Biochemist: How does an antibody grip a surface where glutamates and lysines, which like to stay in water, lie among hydrophobic side chains? That is the problem at this site on a Bacteroidota demethylase.

The target sequence is: MAEIIENKKEFKVIKMSNVEVCSVFGGFGICDSCNRNSDEGYYVAVLNLWYCERCYQSFLETATNYPEDGNIEEMNFQNVLKHLELLKQ

The starting antibody Fv is: VH: QVQLVQSGAEVKKPGASVKVSCKASGYNFTHQAIHWVRQAPGQGLEWMGRILAADGDTKYAPRLQDRVTMTRDTSTSTVYMELSSLRSEDTAVYYCARLASNFLNDDYWGQGTTVTVSS VL: DVVMTQSPLSLPVTLGQPASISCKSSQSLVDYYGINYLNWFQQRPGQSPRRLIYEASNRDSGVPDRFSGSGSGTDFTLKISRVEAEDVGVYYCMQYLKYPYTFGQGTRLEIK

Predicted starting complex, target first:
């Protein structure tokens, strides 16, 4: 079940199963960083990408949260939340 | 189901410290922050701060920053709030809460812990 | 700090009649995407608070549809279309745009 994940760099992140990401975006639940299948993953709104656990942790360790990305991040985040809400109907 | 269960009531003298625990269950403890909110008798709610369970990152209300410490123990899924140099105005019910901003994550509140500071 | 001001502070209402609670913030709570960082909470006598409304206008799970939130920016309203006996309690708005999070003073709803 989808879940918002809090982190100290304050990126907007949604944990999504393979099924959930396929329902929202289409495709086959493939990590956008390493191209391997994953049963669970992390939608990183600022990038509009879905990562497996390992690639998500690498992103958290290395990325910088830039305030100027906030518009795009929030738009991406809200679009995915809206799609997930419709799927629960 | 999600539960936040807090430690029992405390009576303290001015100048002492208090440490309140909040044990979480029914969800992945490391995915969410835990917030602390207090309520003095007959008063409104005051946000004290929050801790990220995954790495222990904290944000404190500026008025309490020099007296409050929040920690967590991932092995027991427990958050602690310690308030030092207690004063009579610290008499309150202290709540831990998992606060959410959308439909994906519901908010949950502990039952509250009464702390009484009296001489 | 963002100051949250509620009115009225005391709200006696006849059963079955509507109720309206105002919350005003000292700073805008809307972001560039149009999201208002404002929640409404209910605290029944002797209980922990409970979220009713998130993002100013969205009802939380299990909240009756007689509750509604509206407003944007600095002016927000919680409405109860028909007050029931179980609605007795104190209602708080809270902003979460900026640290520290801040609450309004609370509005005590009573049945007359």
């Amino acid at each position: 079940m989808a879940e918002i994940i809090e982190n100290k760099k304050e990126f907007k992140v949604i944990k999504m199963s393979n099924v959930e990401v396929c329902s929202v975006f289409g495709g086959f639940g493939i990590c956008d960083s390493c191209n391997r299948n994953s049963d669970e993953g992390y939608y990183v709104a600022v990038l509009n990408l879905w990562y497996c656990e390992r690639c998500y942790q690498s992103f958290l360790e290395t990325a910088t949260n830039y305030p100027e990305d906030g518009n795009i991040e929030e738009m991406n985040f809200q679009n995915v939340l809206k799609h997930l809400e419709l799927l629960k109907q | 189901q999600v539960q936040l269960v807090q430690s029992g009531a405390e009576v303290k003298k001015p100048g002492a410290s208090v440490k309140v625990s909040c044990k979480a269950s029914g969800y992945n403890f490391t995915h969410q922050a835990i917030h602390w909110v207090r309520q003095a008798p007959g008063q409104g709610l005051e946000w004290m701060g929050r801790i990220l369970a995954a790495d222990g990152d904290t944000k404190y209300a500026p008025r309490l920053q020099d007296r409050v410490t929040m920690t967590r123990d991932t092995s027991t899924s427990t958050v602690y709030m310690e308030l030092s140099s207690l004063r009579s105005e610290d008499t309150a019910v202290y709540y831990c809460a998992r606060l959410a901003s959308n439909f994906l994550n519901d908010d949950y509140w502990g039952q509250g812990t009464t702390v009484t500071v009296s001489s | 700090d963002v100051v949250m001001t509620q009115s009225p502070l005391s709200l006696p209402v006849t059963l079955g009649q509507p109720a309206s609670i105002s919350c005003k913030s000292s700073q805008s709570l809307v972001d560039y995407y149009g999201i208002n960082y404002l929640n409404w909470f209910q605290q029944r006598p002797g209980q922990s608070p409970r979220r009713l409304i998130y993002e100013a206008s969205n009802r939380d799970s299990g909240v009756p549809d007689r509750f509604s939130g509206s407003g944007s920016g600095t002016d927000f309203t919680l409405k109860i279309s028909r007050v029931e006996a179980e609605d007795v309690g104190v209602y708080y708005c809270m902003q979460y745009l900026k640290y520290p999070y801040t609450f309004g003073q609370g509005t005590r709803l009573e049945i007359k």

Structural biologist: Every structure here is a model, and every binding verdict is a prediction drawn from it, not a measurement. HC and LC mark the antibody's heavy and light chains, each numbered sequentially; residues without a prefix belong to the target. Each step is compared with the parent, the best design so far.

Biochemist: Is HC H31A with LC E55Q worth making?

Structural biologist: Probably not; binding is predicted to fall. In CDR-H1, HC H31 hydrogen-bonds to E3 and rests against I5 and K15, which alanine is ill equipped to do. LC E55 only grazes Q78. The variant cannot be placed reliably, so blaming the missing histidine is a guess.

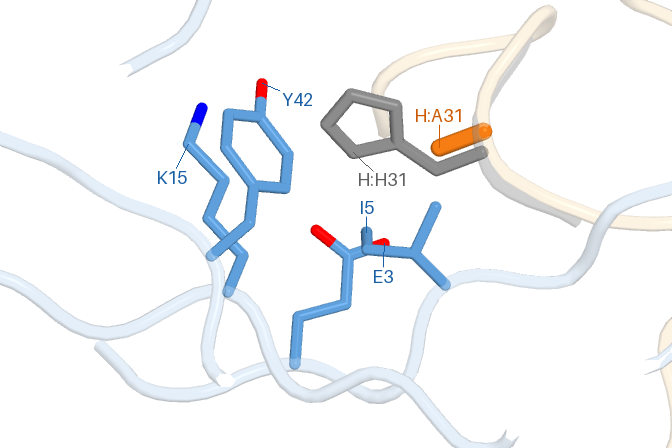
HC H31A laid onto the parent's pose, with the old side chain gray, the new one orange, and target E3, I5, K15 and Y42 blue. These views use one predicted model apiece and draw its polar contacts as dashes; the discussion ignores those that don't recur across predictions.

Biochemist: Is HC F103D a gain or a loss?

Structural biologist: Seemingly neither; the prediction is a wash, and the parent stays. This CDR-H3 phenylalanine lies against L81, L84 and E85 on a target helix. Aspartate gives up that packing and brings a negative charge near E85. The contacts don't explain why this is tolerated.

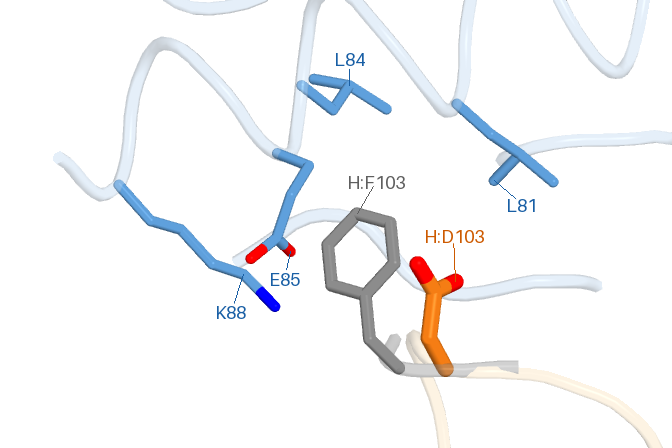
HC F103D beside target L81, L84, E85 and K88.

Biochemist: Does HC H31D with LC I35R represent an improvement?

Structural biologist: No; modelled binding is neither better nor worse, so neither is kept. HC D31 forms a salt bridge with K15, but faces E3 with a like charge where histidine offered a hydrogen bond. LC R35 hydrogen-bonds to Q78 but lacks isoleucine's contact with E74. Gains and losses may cancel.

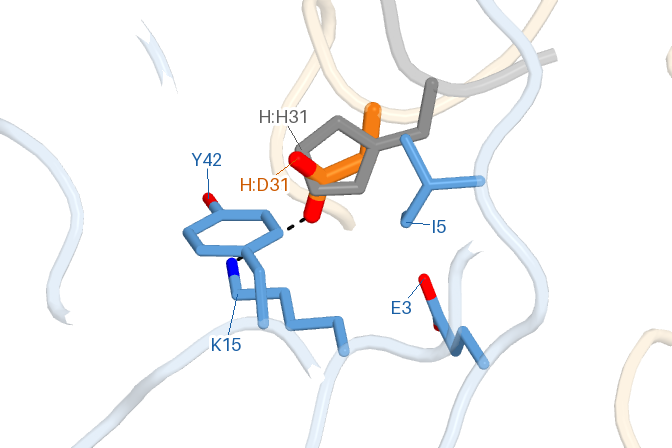
HC H31D with target E3, I5, K15 and Y42.

Biochemist: Does LC Y33W with LC Y99P cost us anything?

Structural biologist: Yes, predicted binding drops. LC Y33, in CDR-L1, lies along E74, M75 and Q78 and hydrogen-bonds to N79, while LC Y99 just brushes E10. Tryptophan is bulkier and lacks the hydroxyl, and proline could distort CDR-L3, but there is no dependable pose to check either idea.

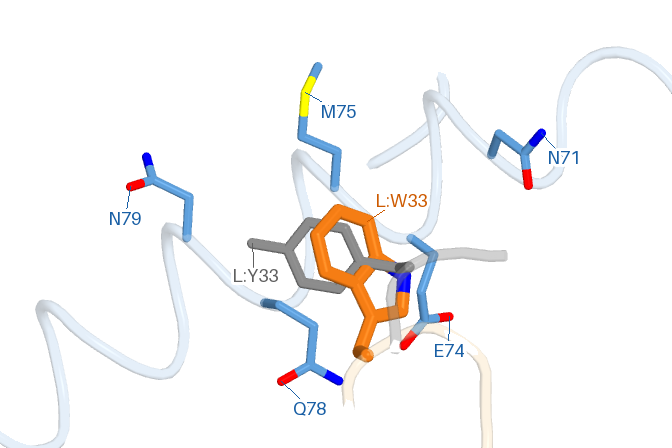
LC Y33W with target N71, E74, M75, Q78 and N79.

Biochemist: What's the binding outcome of HC H31Q with LC I35G?

Structural biologist: A predicted reduction. Glutamine removes the ring that meets E3, I5 and K15, and glycine removes the side chain lying against E74 and Q78, perhaps loosening CDR-L1 too. How this variant sits is uncertain, and either mutation could be responsible.

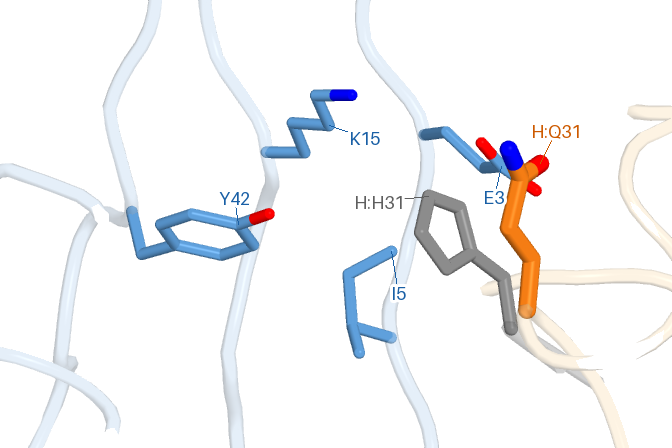
HC H31Q laid onto the parent's pose, near target E3, I5, K15 and Y42.

Biochemist: After HC F103W and LC Y99R, does the antibody attach better?

Structural biologist: Yes, it is predicted to, and this becomes the parent. HC W103 keeps L84 and E85 and reaches K88 in place of L81. LC R99 turns a glancing contact with E10 into a salt bridge. A broader ring and a complementary charge both plausibly help, though this step cannot separate them.

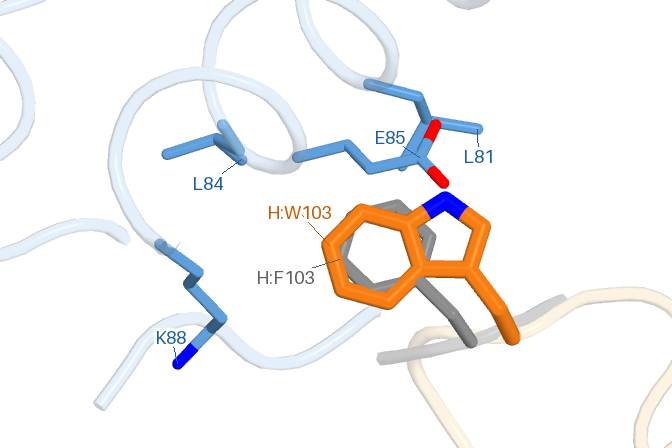
HC F103W with target L81, L84, E85 and K88.

Biochemist: What about HC Q32M with HC L104V? Worth it?

Structural biologist: Probably not; weaker binding is expected. Methionine touches E6 but forfeits glutamine's hydrogen bonds to E3 and the I4 backbone. Valine, shorter than leucine, keeps E3 and I4 but no longer reaches A2 or L81. Either loss could loosen the hold on the target's N-terminal loop.

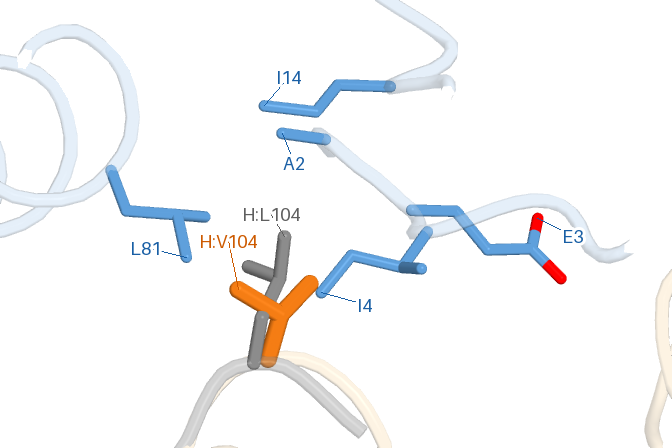
HC L104V among target A2, E3, I4, I14 and L81.

Biochemist: In your view, is HC N105Y with LC Y32N a gain or a loss?

Structural biologist: Seemingly a loss, going by the prediction. HC Y105 still touches I4 but lacks asparagine's hydrogen bond to its backbone, and neighbouring HC L104 leaves L81. LC N32 gains a hydrogen bond to N71 while giving up tyrosine's contact with G70. The new bond apparently does not compensate.

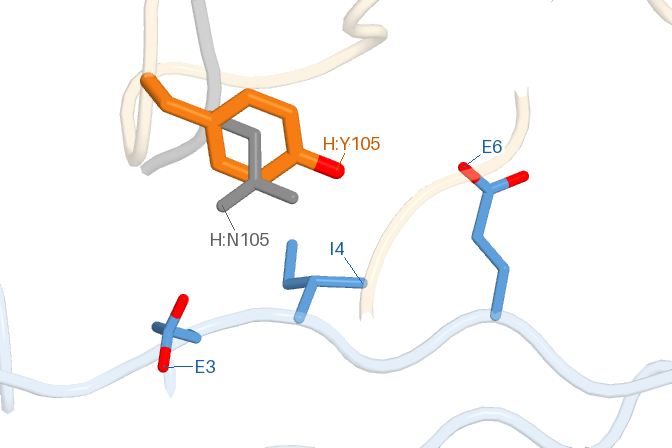
HC N105Y beside target E3, I4 and E6.

Biochemist: Is HC R50K with LC I35V an improvement?

Structural biologist: No; computed binding is about level, and the parent stands. In CDR-H2, HC K50 makes a salt bridge with E10, which the arginine hardly reaches. LC V35 keeps Q78 but loses E74. An added salt bridge need not bring a net gain, since pairing charges also costs them some hydration.

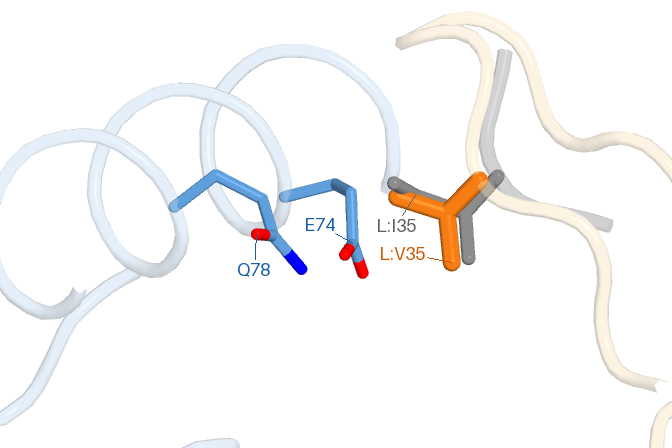
LC I35V with target E74 and Q78.

Biochemist: Is there any cost to HC L104N with LC Y33M?

Structural biologist: Yes, binding weakens in the model. HC L104 spans A2, E3, I4 and L81, whereas asparagine merely skims K88, and HC N105 loses its bond to the I4 backbone. LC M33 retains E74 and M75 but not Q78. A polar amide probably suits the leucine's greasy surroundings poorly, though both mutations may contribute.

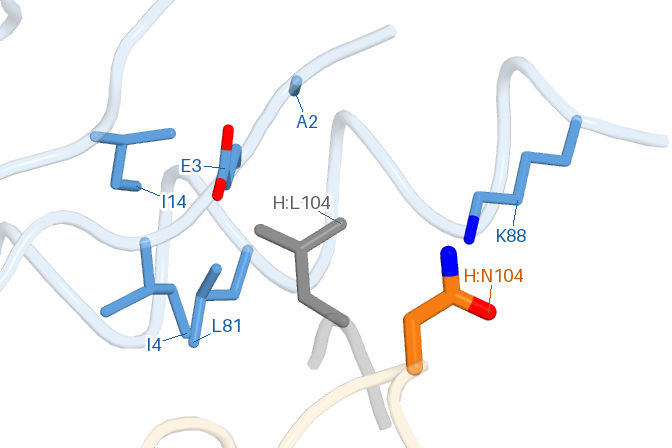
HC L104N with target A2, E3, I4, I14, L81 and K88.

Biochemist: What's the outcome of HC N102S alone?

Structural biologist: A predicted improvement, so it joins the parent. Asparagine at this CDR-H3 position has only marginal contact with I4, and serine is similarly marginal against I4 and L81. The smaller side chain may let the loop settle more comfortably, but the contacts offer no clear explanation.

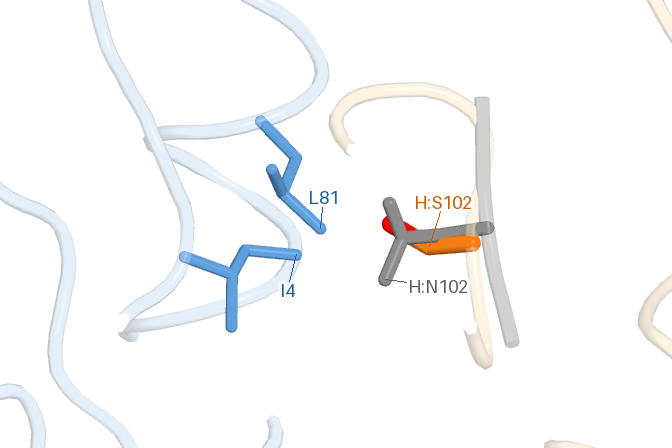
HC N102S near target I4 and L81.

Biochemist: With HC L52N and HC L104I, does it attach better than before?

Structural biologist: No, it is predicted to attach far less well. HC L52, in CDR-H2, lies across E6, N7 and K8, and HC L104 bridges the N-terminal loop and L81. Asparagine sacrifices nonpolar surface, and isoleucine branches closer to the backbone. Either might spoil the fit, but the models give no trustworthy arrangement.

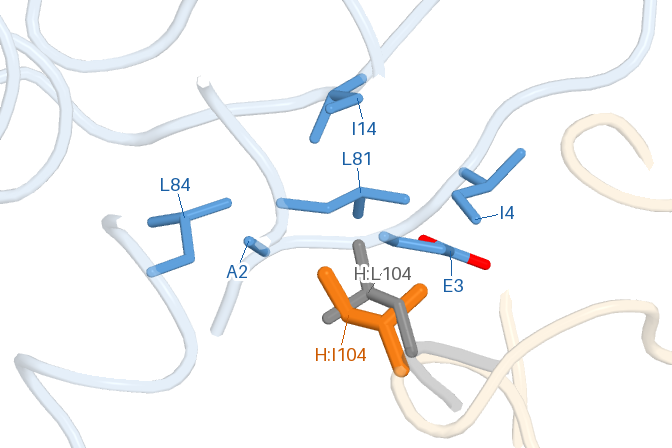
HC L104I with target A2, E3, I4, I14, L81 and L84.

Biochemist: Is LC Y37N worth making?

Structural biologist: Probably not; binding is predicted to fall sharply. LC Y37 hydrogen-bonds to K12, while asparagine finds no lasting partner on the target, and LC Y32 slips off G70. Asparagine can form hydrogen bonds too, so I infer that the tyrosine's reach matters.

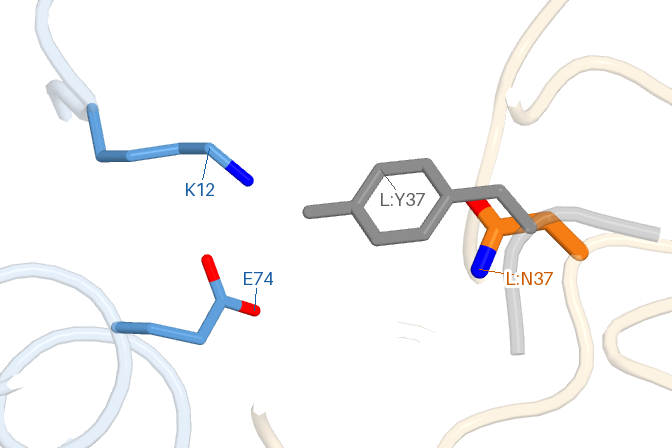
LC Y37N with target K12 and E74.

Biochemist: Would you call LC Y32R a gain or a loss?

Structural biologist: A predicted loss. Tyrosine covers G70 and N71; arginine hydrogen-bonds to N71 but leaves G70. Nearby, LC Y33 shifts from Q78 toward N71, and LC Y37 loses its bond to K12. A flat ring may suit the helix surface at this glycine and help keep CDR-L1 in position.

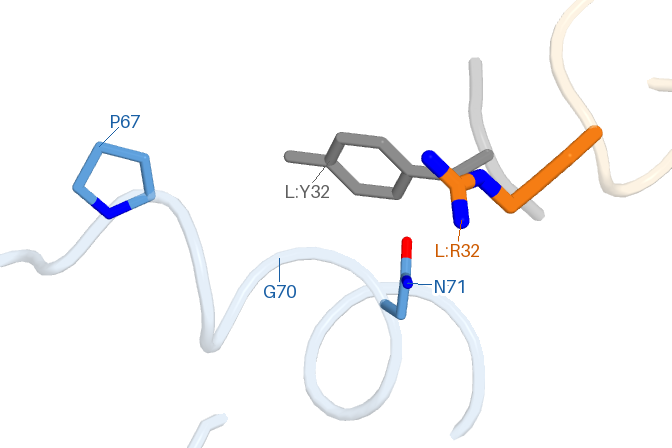
LC Y32R beside target P67, G70 and N71.

Biochemist: Does HC W103F improve binding?

Structural biologist: No, the model shows a regression. This reversal isolates the tryptophan and supports its value in the present parent. Both rings meet L81, L84, E85 and K88, so the difference may lie in how fully they cover them. HC L104 also loses touch with E3.

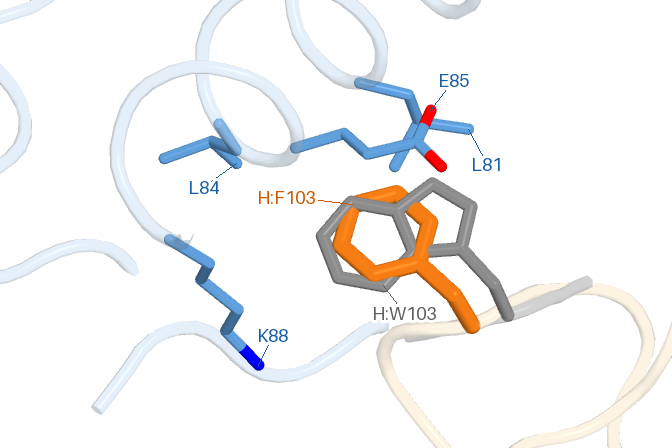
HC W103F against target L81, L84, E85 and K88.

Biochemist: Does HC W103V cost us anything?

Structural biologist: Yes, a great deal of predicted binding. Of tryptophan's partners, valine keeps only E85, while HC N105 loses its packing against I4 and LC Y32 leaves G70. Lost coverage of the helix is a plausible cause, but size cannot be the whole story, since aspartate matches phenylalanine in the starting design.

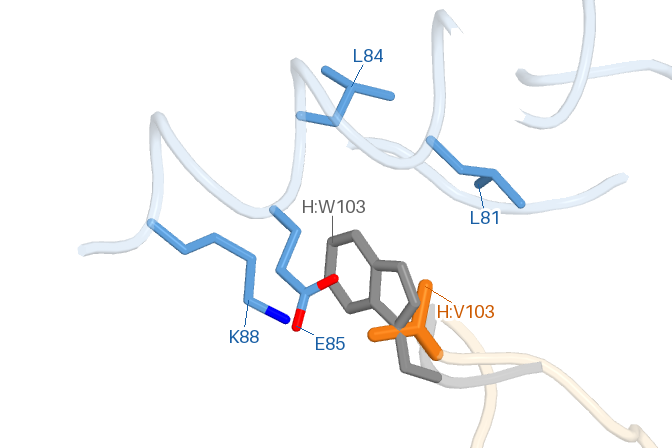
HC W103V with target L81, L84, E85 and K88.

Biochemist: What comes of HC Q32H with LC D31Y?

Structural biologist: An improvement in predicted binding, and both enter the parent. HC H32 keeps the hydrogen bond to E3, though not the one to the I4 backbone. LC D31 holds a negative charge near E74, whereas tyrosine rests against that glutamate. Trading repulsion for packing is an attractive explanation, but neither mutation is tested alone.

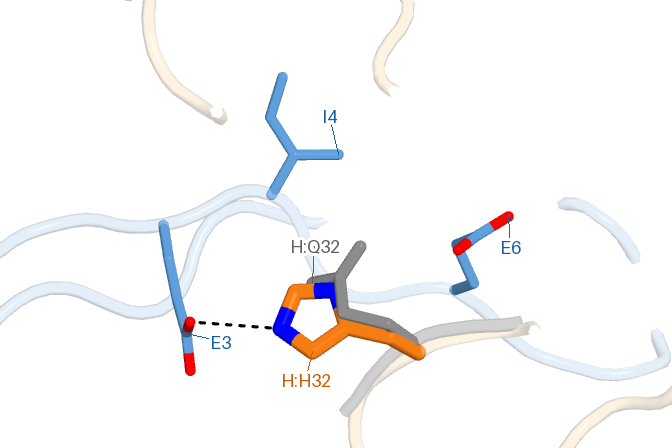
HC Q32H near target E3, I4 and E6.

Biochemist: After LC R99K, does the antibody attach better?

Structural biologist: No, about as before in the prediction, so arginine stays. Lysine preserves the salt bridge with E10, suggesting that either positive side chain serves. Elsewhere, HC H31 gains a hydrogen bond to Y42 and LC Y33 loses contact with E74.

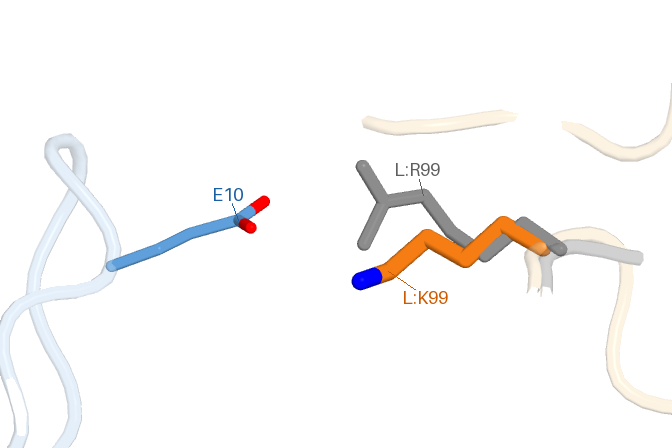
LC R99K beside target E10.

Biochemist: Which design comes out best overall?

Structural biologist: The one carrying HC Q32H, HC N102S, HC F103W, LC D31Y and LC Y99R. Its predicted binding is far better than the starting design's, and its interface is modelled with confidence.

Its sequence is: VH: QVQLVQSGAEVKKPGASVKVSCKASGYNFTHHAIHWVRQAPGQGLEWMGRILAADGDTKYAPRLQDRVTMTRDTSTSTVYMELSSLRSEDTAVYYCARLASSWLNDDYWGQGTTVTVSS VL: DVVMTQSPLSLPVTLGQPASISCKSSQSLVYYYGINYLNWFQQRPGQSPRRLIYEASNRDSGVPDRFSGSGSGTDFTLKISRVEAEDVGVYYCMQYLKRPYTFGQGTRLEIK

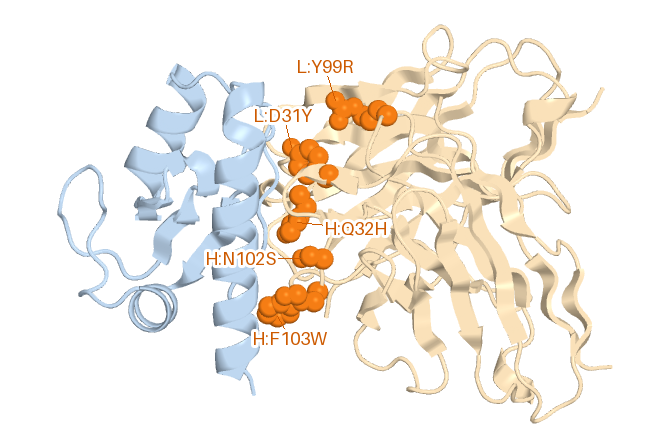
The whole final complex, with the target pale blue, the antibody pale orange, and side chains that differ from the start as orange spheres.

Biochemist: So what does this target want from a binder?

Structural biologist: In CDR-H3, the predictions favor the broad ring of HC W103 against the helix from L81 to K88, with HC L104 bridging to the N-terminal loop and the small HC S102 alongside. That target loop takes hydrogen bonds from HC H31, HC H32 and HC N105, and nonpolar packing from HC L52.

On the light chain, they favor tyrosines: LC Y31, LC Y32 and LC Y33 along the helical surface from G70 to N79, and LC Y37 reaching K12. Arginine or lysine at LC 99 complements E10.

They argue against valine or phenylalanine in place of HC W103, a short amide in place of LC Y37, and arginine in place of LC Y32. More tentatively, because the evidence comes from paired mutations, they favor leaving HC L52 and HC L104 as leucines and keeping negative charge away from E74.